# Minibinder replacements against an FCP1 homology domain

The target is the FCP1 homology domain-containing protein from Candidatus Levybacteria.

Target sequence: MKYQKIILFDIDYTLFNTDVFKQTDLKKHSVYDEVNNVLKELGKVGILGIFSEGDLEFQKNKLFRTDIQKHFLKAHMHITEKKEKILKKVLRKYKDKKVFLIDDKLSILHLAKTISPSLFAIWVKRGMYAKNQKPIPEFKPDTEVENLKEIIPIILNS

Starting binder: NRMAAIIEAMMRRIFEAIQRLERRKDELEAQEDTEATREEYDAIQRILFRLYRLHNRLLQALDALQ

Folding the sequences together gives this model.
Amino acid sequence: MKYQKIILFDIDYTLFNTDVFKQTDLKKHSVYDEVNNVLKELGKVGILGIFSEGDLEFQKNKLFRTDIQKHFLKAHMHITEKKEKILKKVLRKYKDKKVFLIDDKLSILHLAKTISPSLFAIWVKRGMYAKNQKPIPEFKPDTEVENLKEIIPIILNS
Amino acid sequence: NRMAAIIEAMMRRIFEAIQRLERRKDELEAQEDTEATREEYDAIQRILFRLYRLHNRLLQALDALQ
Repeated sequence: MKYQKIILFDIDYTLFNTDVFKQTDLKKHSVYDEVNNVLKELGKVGILGIFSEGDLEFQKNKLFRTDIQKHFLKAHMHITEKKEKILKKVLRKYKDKKVFLIDDKLSILHLAKTISPSLFAIWVKRGMYAKNQKPIPEFKPDTEVENLKEIIPIILNS
Repeated sequence: NRMAAIIEAMMRRIFEAIQRLERRKDELEAQEDTEATREEYDAIQRILFRLYRLHNRLLQALDALQ
């Protein structure tokens, strides 16, 4: 069962508290309150991965300074300057697994479902991109959550 | 510490540049999607990635002084 699920997390506004980071002039690195427990529980039932947009070194430092890097093997860390360019390649790597994609940006979830209709798209409605998100015509993620605590029963029951 | 103060001043200037570029990026997202706006957006994004990396390296240097 663990080898059948891959759970891909965005970093900003999903694991990493980007608002606090911005409010402290990019100095304070923290994760949301539920993150440590969520990663521990989901690590029992699936492979945890990263799918994040940004400079490789900069984004990896967020995982290091918040002490959550230990949950992710390098092979499952996909950090790129443009998600759209590598998304198909990433999903092909996991073609034999049940993929859960957690992201605060609805457009990435839309593209992922277009490439792989069986992918489970979870929209985490947290931070400025989710707050300002306009509906995407004819697209609905598989579920919408306000925080990651809510994804535990969803993923466990799949 | 004089070195720490120099690093902090550099970080402040870089952060201000980041904020200006992020605002310009937001303005471009509100504009019509043209070849010109896409080119400017992509150029800003490349600069931002470098500035974020530089800011982080300065933060690491600052931490090492303490």

All structures and binding effects described here are computed, not measured.

## 1. Arg12Lys, Leu59Met

In the binder, Arg12 on helix 1 makes no lasting target contact, and Leu59 on helix 2 grazes target Leu26, His29 and Arg65. Following these replacements, the complex shows improved predicted binding, and the mutant becomes the current lead. Lys12 and Met59 behave like their predecessors, while binder Arg53 stops resting against target Glu57. The contacts do not explain the gain.

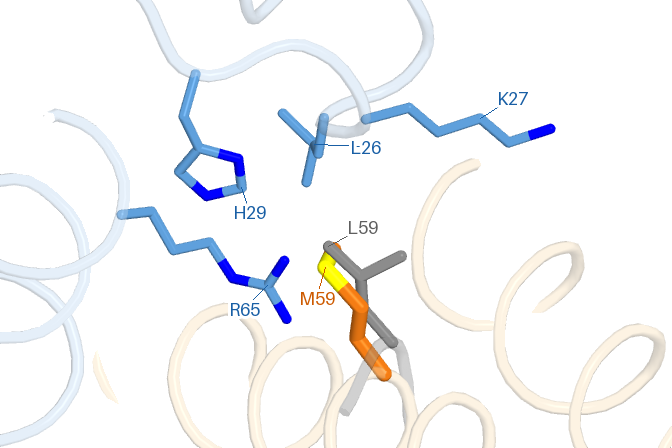
Leu59Met, with the old side chain gray, the new one orange, and target Leu26, Lys27, His29 and Arg65 blue. Only one of the repeated predictions is pictured each time, with dashes for its possible hydrogen bonds; the text counts only contacts that most of the models share.

## 2. Phe49Arg

Binder Phe49, on helix 2, lies against target Gly54 and Glu81. Introducing arginine greatly decreases predicted affinity. The mutant cannot be placed reliably on the target. Despite the nearby acids, this spot probably suits a flat ring over the exposed glycine backbone better than a flexible cation.

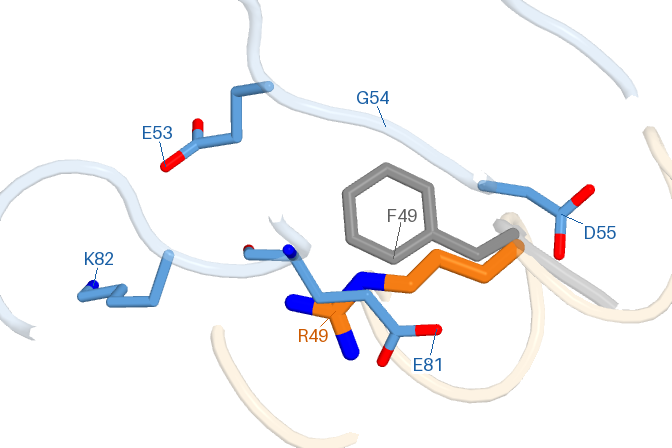
Phe49Arg laid onto the earlier design's pose, near target Glu53, Gly54 and Glu81.

## 3. Phe49Tyr, Asn56Phe

Binder Phe49 covers target Gly54 and Glu81, while Asn56, further along helix 2, touches target Phe58 and hydrogen-bonds to target Asn61. With both replaced, binding is expected to weaken sharply. Tyr49 keeps its packing and adds a hydrogen bond to target Glu53. Phe56 keeps its neighbours but loses the hydrogen bond, and binder Arg57 stops leaning on target Glu57. Either larger side chain may disturb the fit.

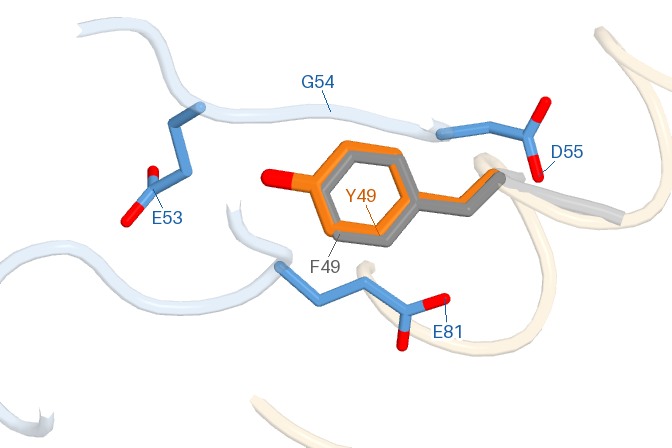
Phe49Tyr beside target Glu53, Gly54 and Glu81.

## 4. Arg53Ile

Binder Arg53, on helix 2, rests against target Asp55 and forms a salt bridge with it. Predicted affinity with isoleucine: much worse. No dependable binding mode emerges, probably because a short, branched hydrocarbon leaves the acid without its charged partner.

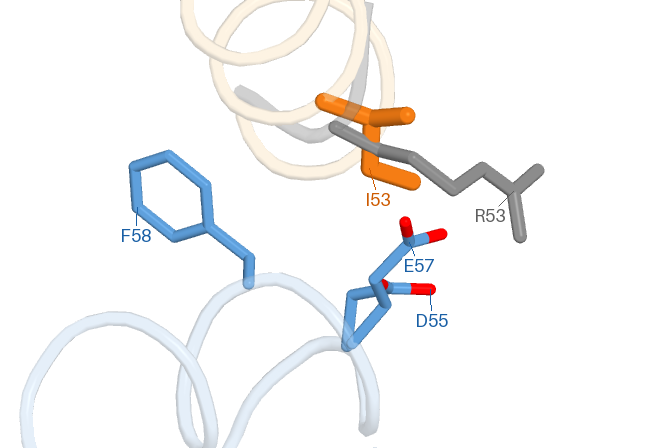
Arg53Ile beside target Asp55, Glu57 and Phe58.

## 5. Phe15Ile, Asp26Leu, Tyr52Glu

On binder helix 1, Phe15 meets target Asp25 and Leu26, and Asp26 grazes target Met128. On helix 2, Tyr52 contacts target Leu26 and Phe58. Following these replacements, the modelled complex shows severely impaired binding. Its arrangement is uncertain. Removing aromatic rings from a hydrophobic patch is a plausible cause, though no replacement is isolated.

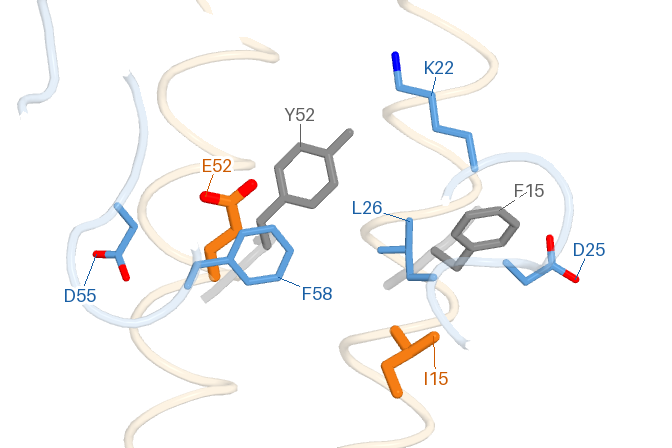
Tyr52Glu and Phe15Ile near target Asp25, Leu26 and Phe58.

## 6. Phe15Tyr, Asp26Asn, Arg53Met

Binder Phe15 sits against target Asp25 and Leu26, binder Asp26 brushes target Met128, and binder Arg53 pairs with target Asp55. Introducing these replacements lowers computed affinity steeply. The mutant has no clear placement. Losing the charge at 53 could suffice, as Arg53Ile suggests, but the other changes may contribute.

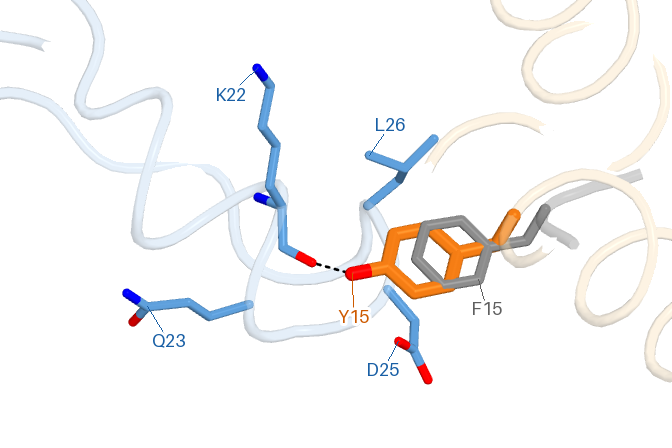
Phe15Tyr near target Lys22, Asp25 and Leu26.

## 7. Arg53Tyr, Arg57Asn

Binder Arg53 and Arg57, a helical turn apart, form salt bridges with target Asp55 and Glu57 respectively. When both are replaced, binding is predicted to weaken greatly. No trustworthy complex results. Neutral side chains presumably complement this acidic stretch poorly.

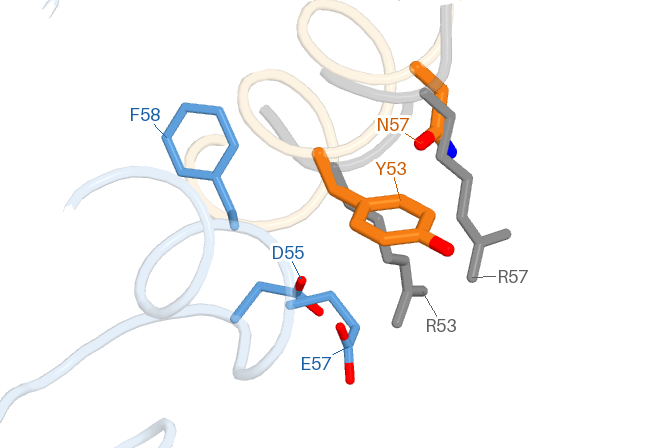
Arg53Tyr and Arg57Asn beside target Asp55, Glu57 and Phe58.

## 8. Phe49Leu, Asp63Gly

Binder Phe49 contacts target Gly54 and Glu81, and Asp63, near the end of helix 2, pairs with target Arg65. Predicted affinity after replacement: far lower. The new contacts cannot be assigned. Leucine lacks the ring's flat face, and glycine may loosen the helix; either could matter.

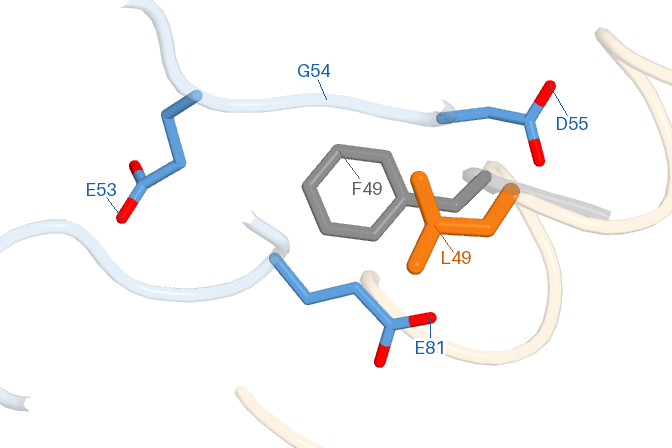
Phe49Leu near target Glu53, Gly54 and Glu81.

## 9. Asn56Leu

Binder Asn56 lies against target Phe58 and Asn61, hydrogen-bonding to the latter. Following Asn56Leu, the complex shows improved predicted binding, and this mutant becomes the current lead. Leu56 nestles against target Glu57, Phe58 and Asn61. Better nonpolar packing apparently outweighs losing both the hydrogen bond and binder Asp63's salt bridge to target Arg65. The phenylalanine in mutant 3 may have been too bulky here.

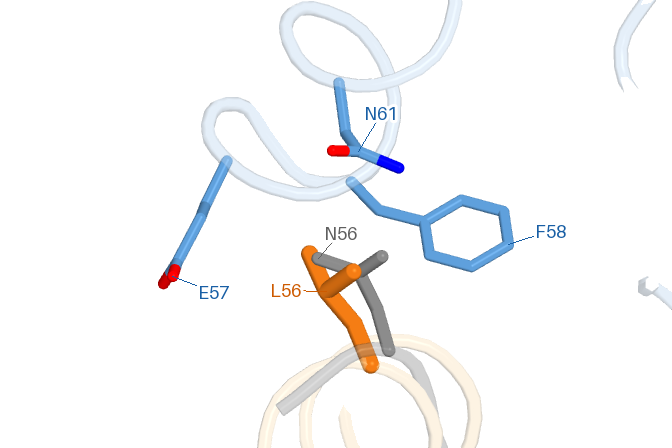
Asn56Leu among target Glu57, Phe58 and Asn61.

## 10. Gln45Lys, His55Phe

On binder helix 2, Gln45 skims target Glu53 and His55 rests on target Leu26. Introducing the pair leaves predicted affinity about the same, so neither is kept. Lys45 forms a salt bridge with target Glu53, and Phe55 stays on target Leu26. Binder Lys25 gains a hydrogen bond to target Tyr129, and binder Asp63 regains its bridge. The cost of shedding water may offset these polar contacts.

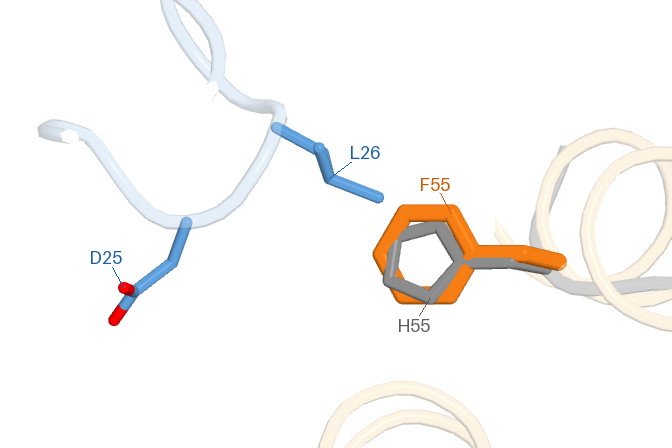
His55Phe beside target Asp25 and Leu26.

## 11. Ile18Val, Asp42Met, Arg50Gln

Binder Ile18, on helix 1, grazes target Leu26. On helix 2, Asp42 and Arg50 form salt bridges with target Lys82 and Glu81 respectively. With these replacements, binding is expected to weaken severely. Val18 and Gln50 make no lasting contact, and Met42 merely lies against target Lys82. Binder Arg57 loses its bridge, while binder Met59 and Asp63 engage target Arg65. The lost charge pairs at 42 and 50 are plausible causes.

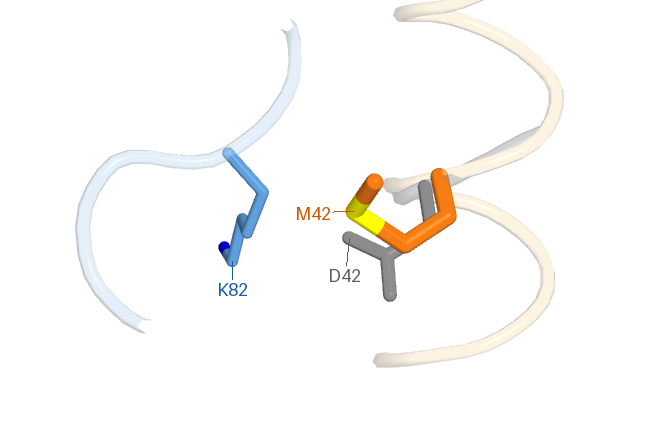
Asp42Met beside target Lys82.

## 12. Gln19Phe, His55Phe, Asp63Glu

In the current lead, Gln19 on helix 1 and Asp63 have no stable target partner, while His55 touches target Leu26. Predicted affinity after replacement: roughly maintained, so the current lead stays. Phe19 finds no partner, Phe55 remains on target Leu26, and Glu63 bridges to target Arg65, which binder Met59 also contacts. That bridge brings no evident benefit in this combination.

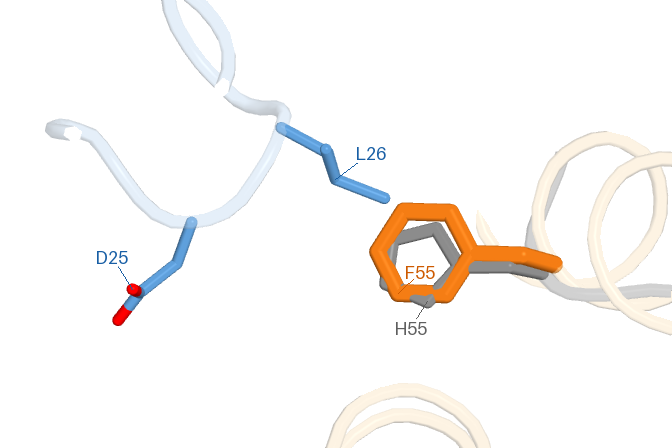
His55Phe with target Asp25 and Leu26.

## 13. His55Phe

Binder His55, which rests on target Leu26, is now replaced alone. Following His55Phe, modelled binding is essentially unchanged, and the replacement is not kept. Phe55 covers the same leucine, suggesting that either ring serves. Binder Arg57 loses its salt bridge to target Glu57, so that pairing seems dispensable.

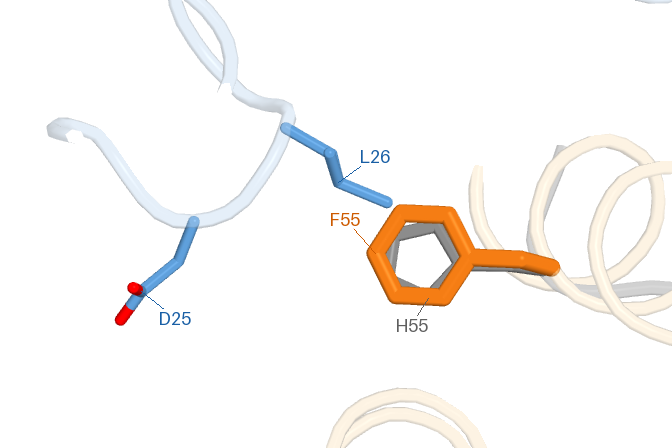
His55Phe next to target Asp25 and Leu26.

## 14. Tyr52Gln, His55Phe, Met59Phe

Binder Tyr52 contacts target Leu26 and Phe58, and binder His55 shares that leucine. Binder Met59 lightly brushes target Leu26, His29, Asn61 and Arg65. Introducing the replacements leaves computed affinity about level, and the current lead stands.

Gln52 retains only target Phe58, Phe55 holds target Leu26, and Phe59 settles against target Lys27, His29 and Arg65. Binder Glu22 and Asp63 gain bridges to target Lys22 and Arg65, while binder Arg57 loses its own. Gains at 59 may balance losses at 52.

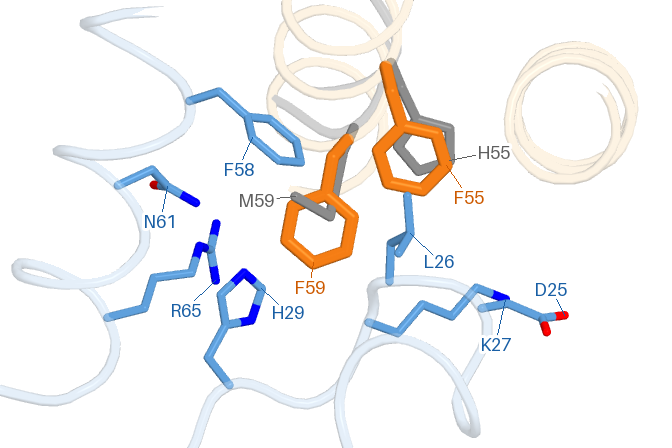
Met59Phe and His55Phe near target Leu26, Lys27, His29 and Arg65.

## 15. Arg50Asp, Tyr52Met, Met59Tyr

Binder Arg50 pairs with target Glu81, binder Tyr52 spans target Leu26 and Phe58, and binder Met59 skims the surface around target His29 and Arg65. When these replacements are applied, binding is predicted to weaken sharply.

Asp50 loses contact, Met52 keeps only target Phe58, and Tyr59 lies against target Lys27, His29 and Arg65. Binder Glu22 bridges to target Lys22. Since the contacts at 52 and 59 resemble those in mutant 14, charge reversal near target Glu81 is the likeliest cause.

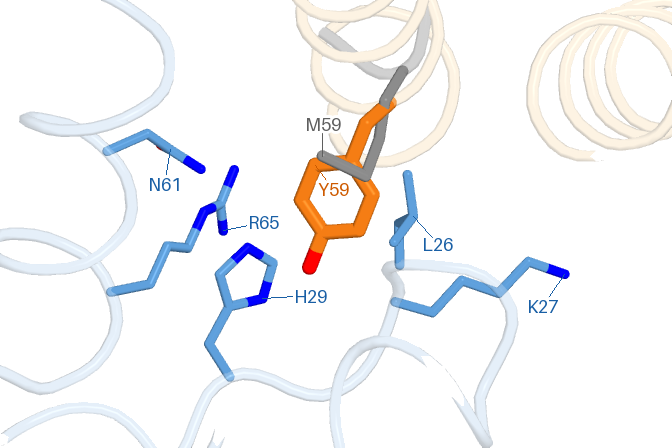
Met59Tyr near target Lys27, His29 and Arg65.

## 16. Phe49Asn, Gln60Ala

Binder Phe49 covers target Gly54 and Glu81, while Gln60, also on helix 2, just reaches target Glu57. Predicted affinity after replacement: greatly worsened. Asn49 touches only target Gly54, and Ala60 has no lasting partner. Losing the ring probably matters most, in line with mutants 2 and 8.

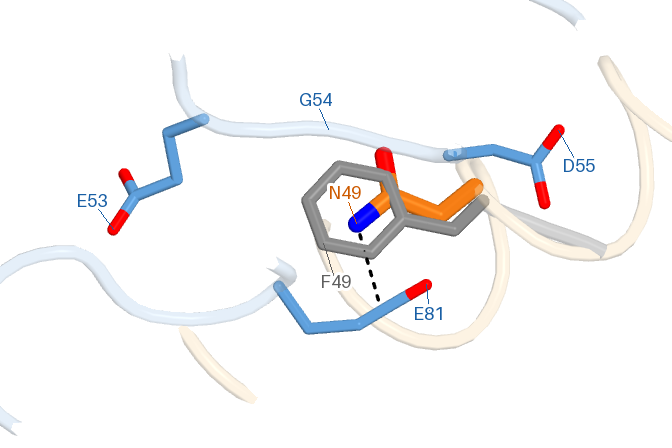
Phe49Asn near target Glu53, Gly54 and Glu81.

## 17. Lys25Arg, Met59Phe, Asp63Glu

Binder Lys25, on helix 1, grazes target Tyr129. Binder Met59 brushes target Leu26, His29, Asn61 and Arg65, and binder Asp63 has no stable partner. Following these replacements, the complex shows improved predicted binding, making this mutant the current lead.

Arg25 hydrogen-bonds to target Tyr129, despite the like charge of nearby target Lys22. Phe59 lies against target Lys27 and Arg65, and Glu63 bridges to that arginine. Binder Glu22, Asp26 and Gln45 gain polar contacts with target Lys22, Tyr129 and Glu53 respectively, while binder Tyr52 leaves target Leu26. Phe59 and Glu63 each appeared in a neutral mutant, so the gain may come from Arg25 or from the combination.

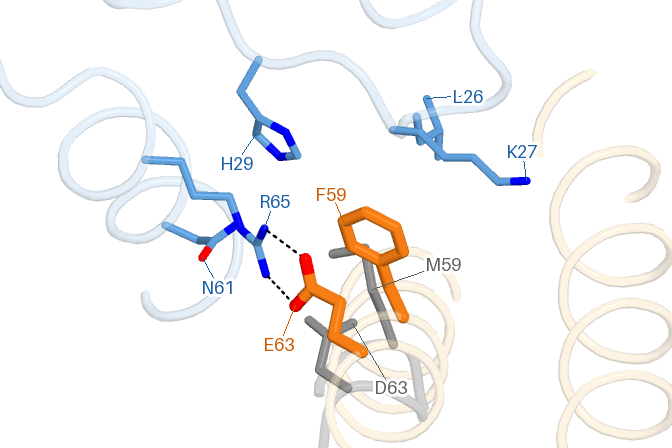
Met59Phe and Asp63Glu near target Lys27, His29 and Arg65.

## The final design and what the target favors

Mutant 17 is the best design overall, with far better predicted binding than the start. It carries Arg12Lys, Lys25Arg, Asn56Leu, Leu59Phe (by way of methionine) and Asp63Glu.

Final binder: NRMAAIIEAMMKRIFEAIQRLERRRDELEAQEDTEATREEYDAIQRILFRLYRLHLRLFQALEALQ

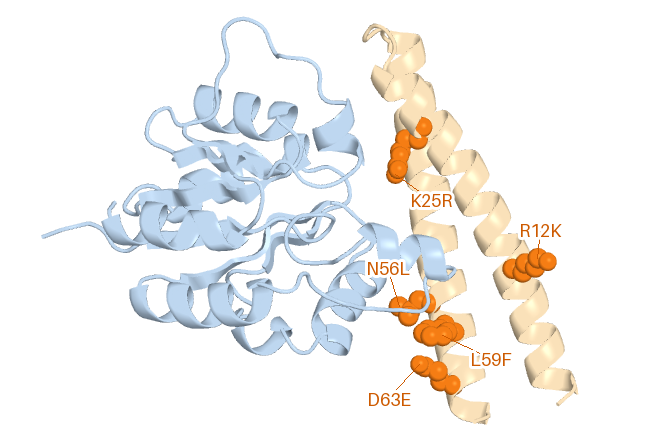
The final complex, with the target pale blue, the binder pale orange and side chains that differ from the start as orange spheres.

The predictions favor an interface carried by binder helix 2, with phenylalanine at 49 over target Gly54 and Glu81, arginine at 53 against target Asp55, and a medium-sized hydrophobic side chain, leucine, at 56 beside target Phe58. Single replacements support each of these.

Combined replacements suggest, less firmly, keeping binder Phe15 against target Leu26, and binder Asp42 and Arg50 as charges complementary to target Lys82 and Glu81. They also favor binder Arg25 near target Tyr129, together with Phe59 and Glu63 around target Arg65. Binder position 55 accepts histidine or phenylalanine.

The predictions argue against replacing binder Phe49, removing the positive charge at 53 or probably 50, and assuming that an extra salt bridge or hydrogen bond means tighter binding.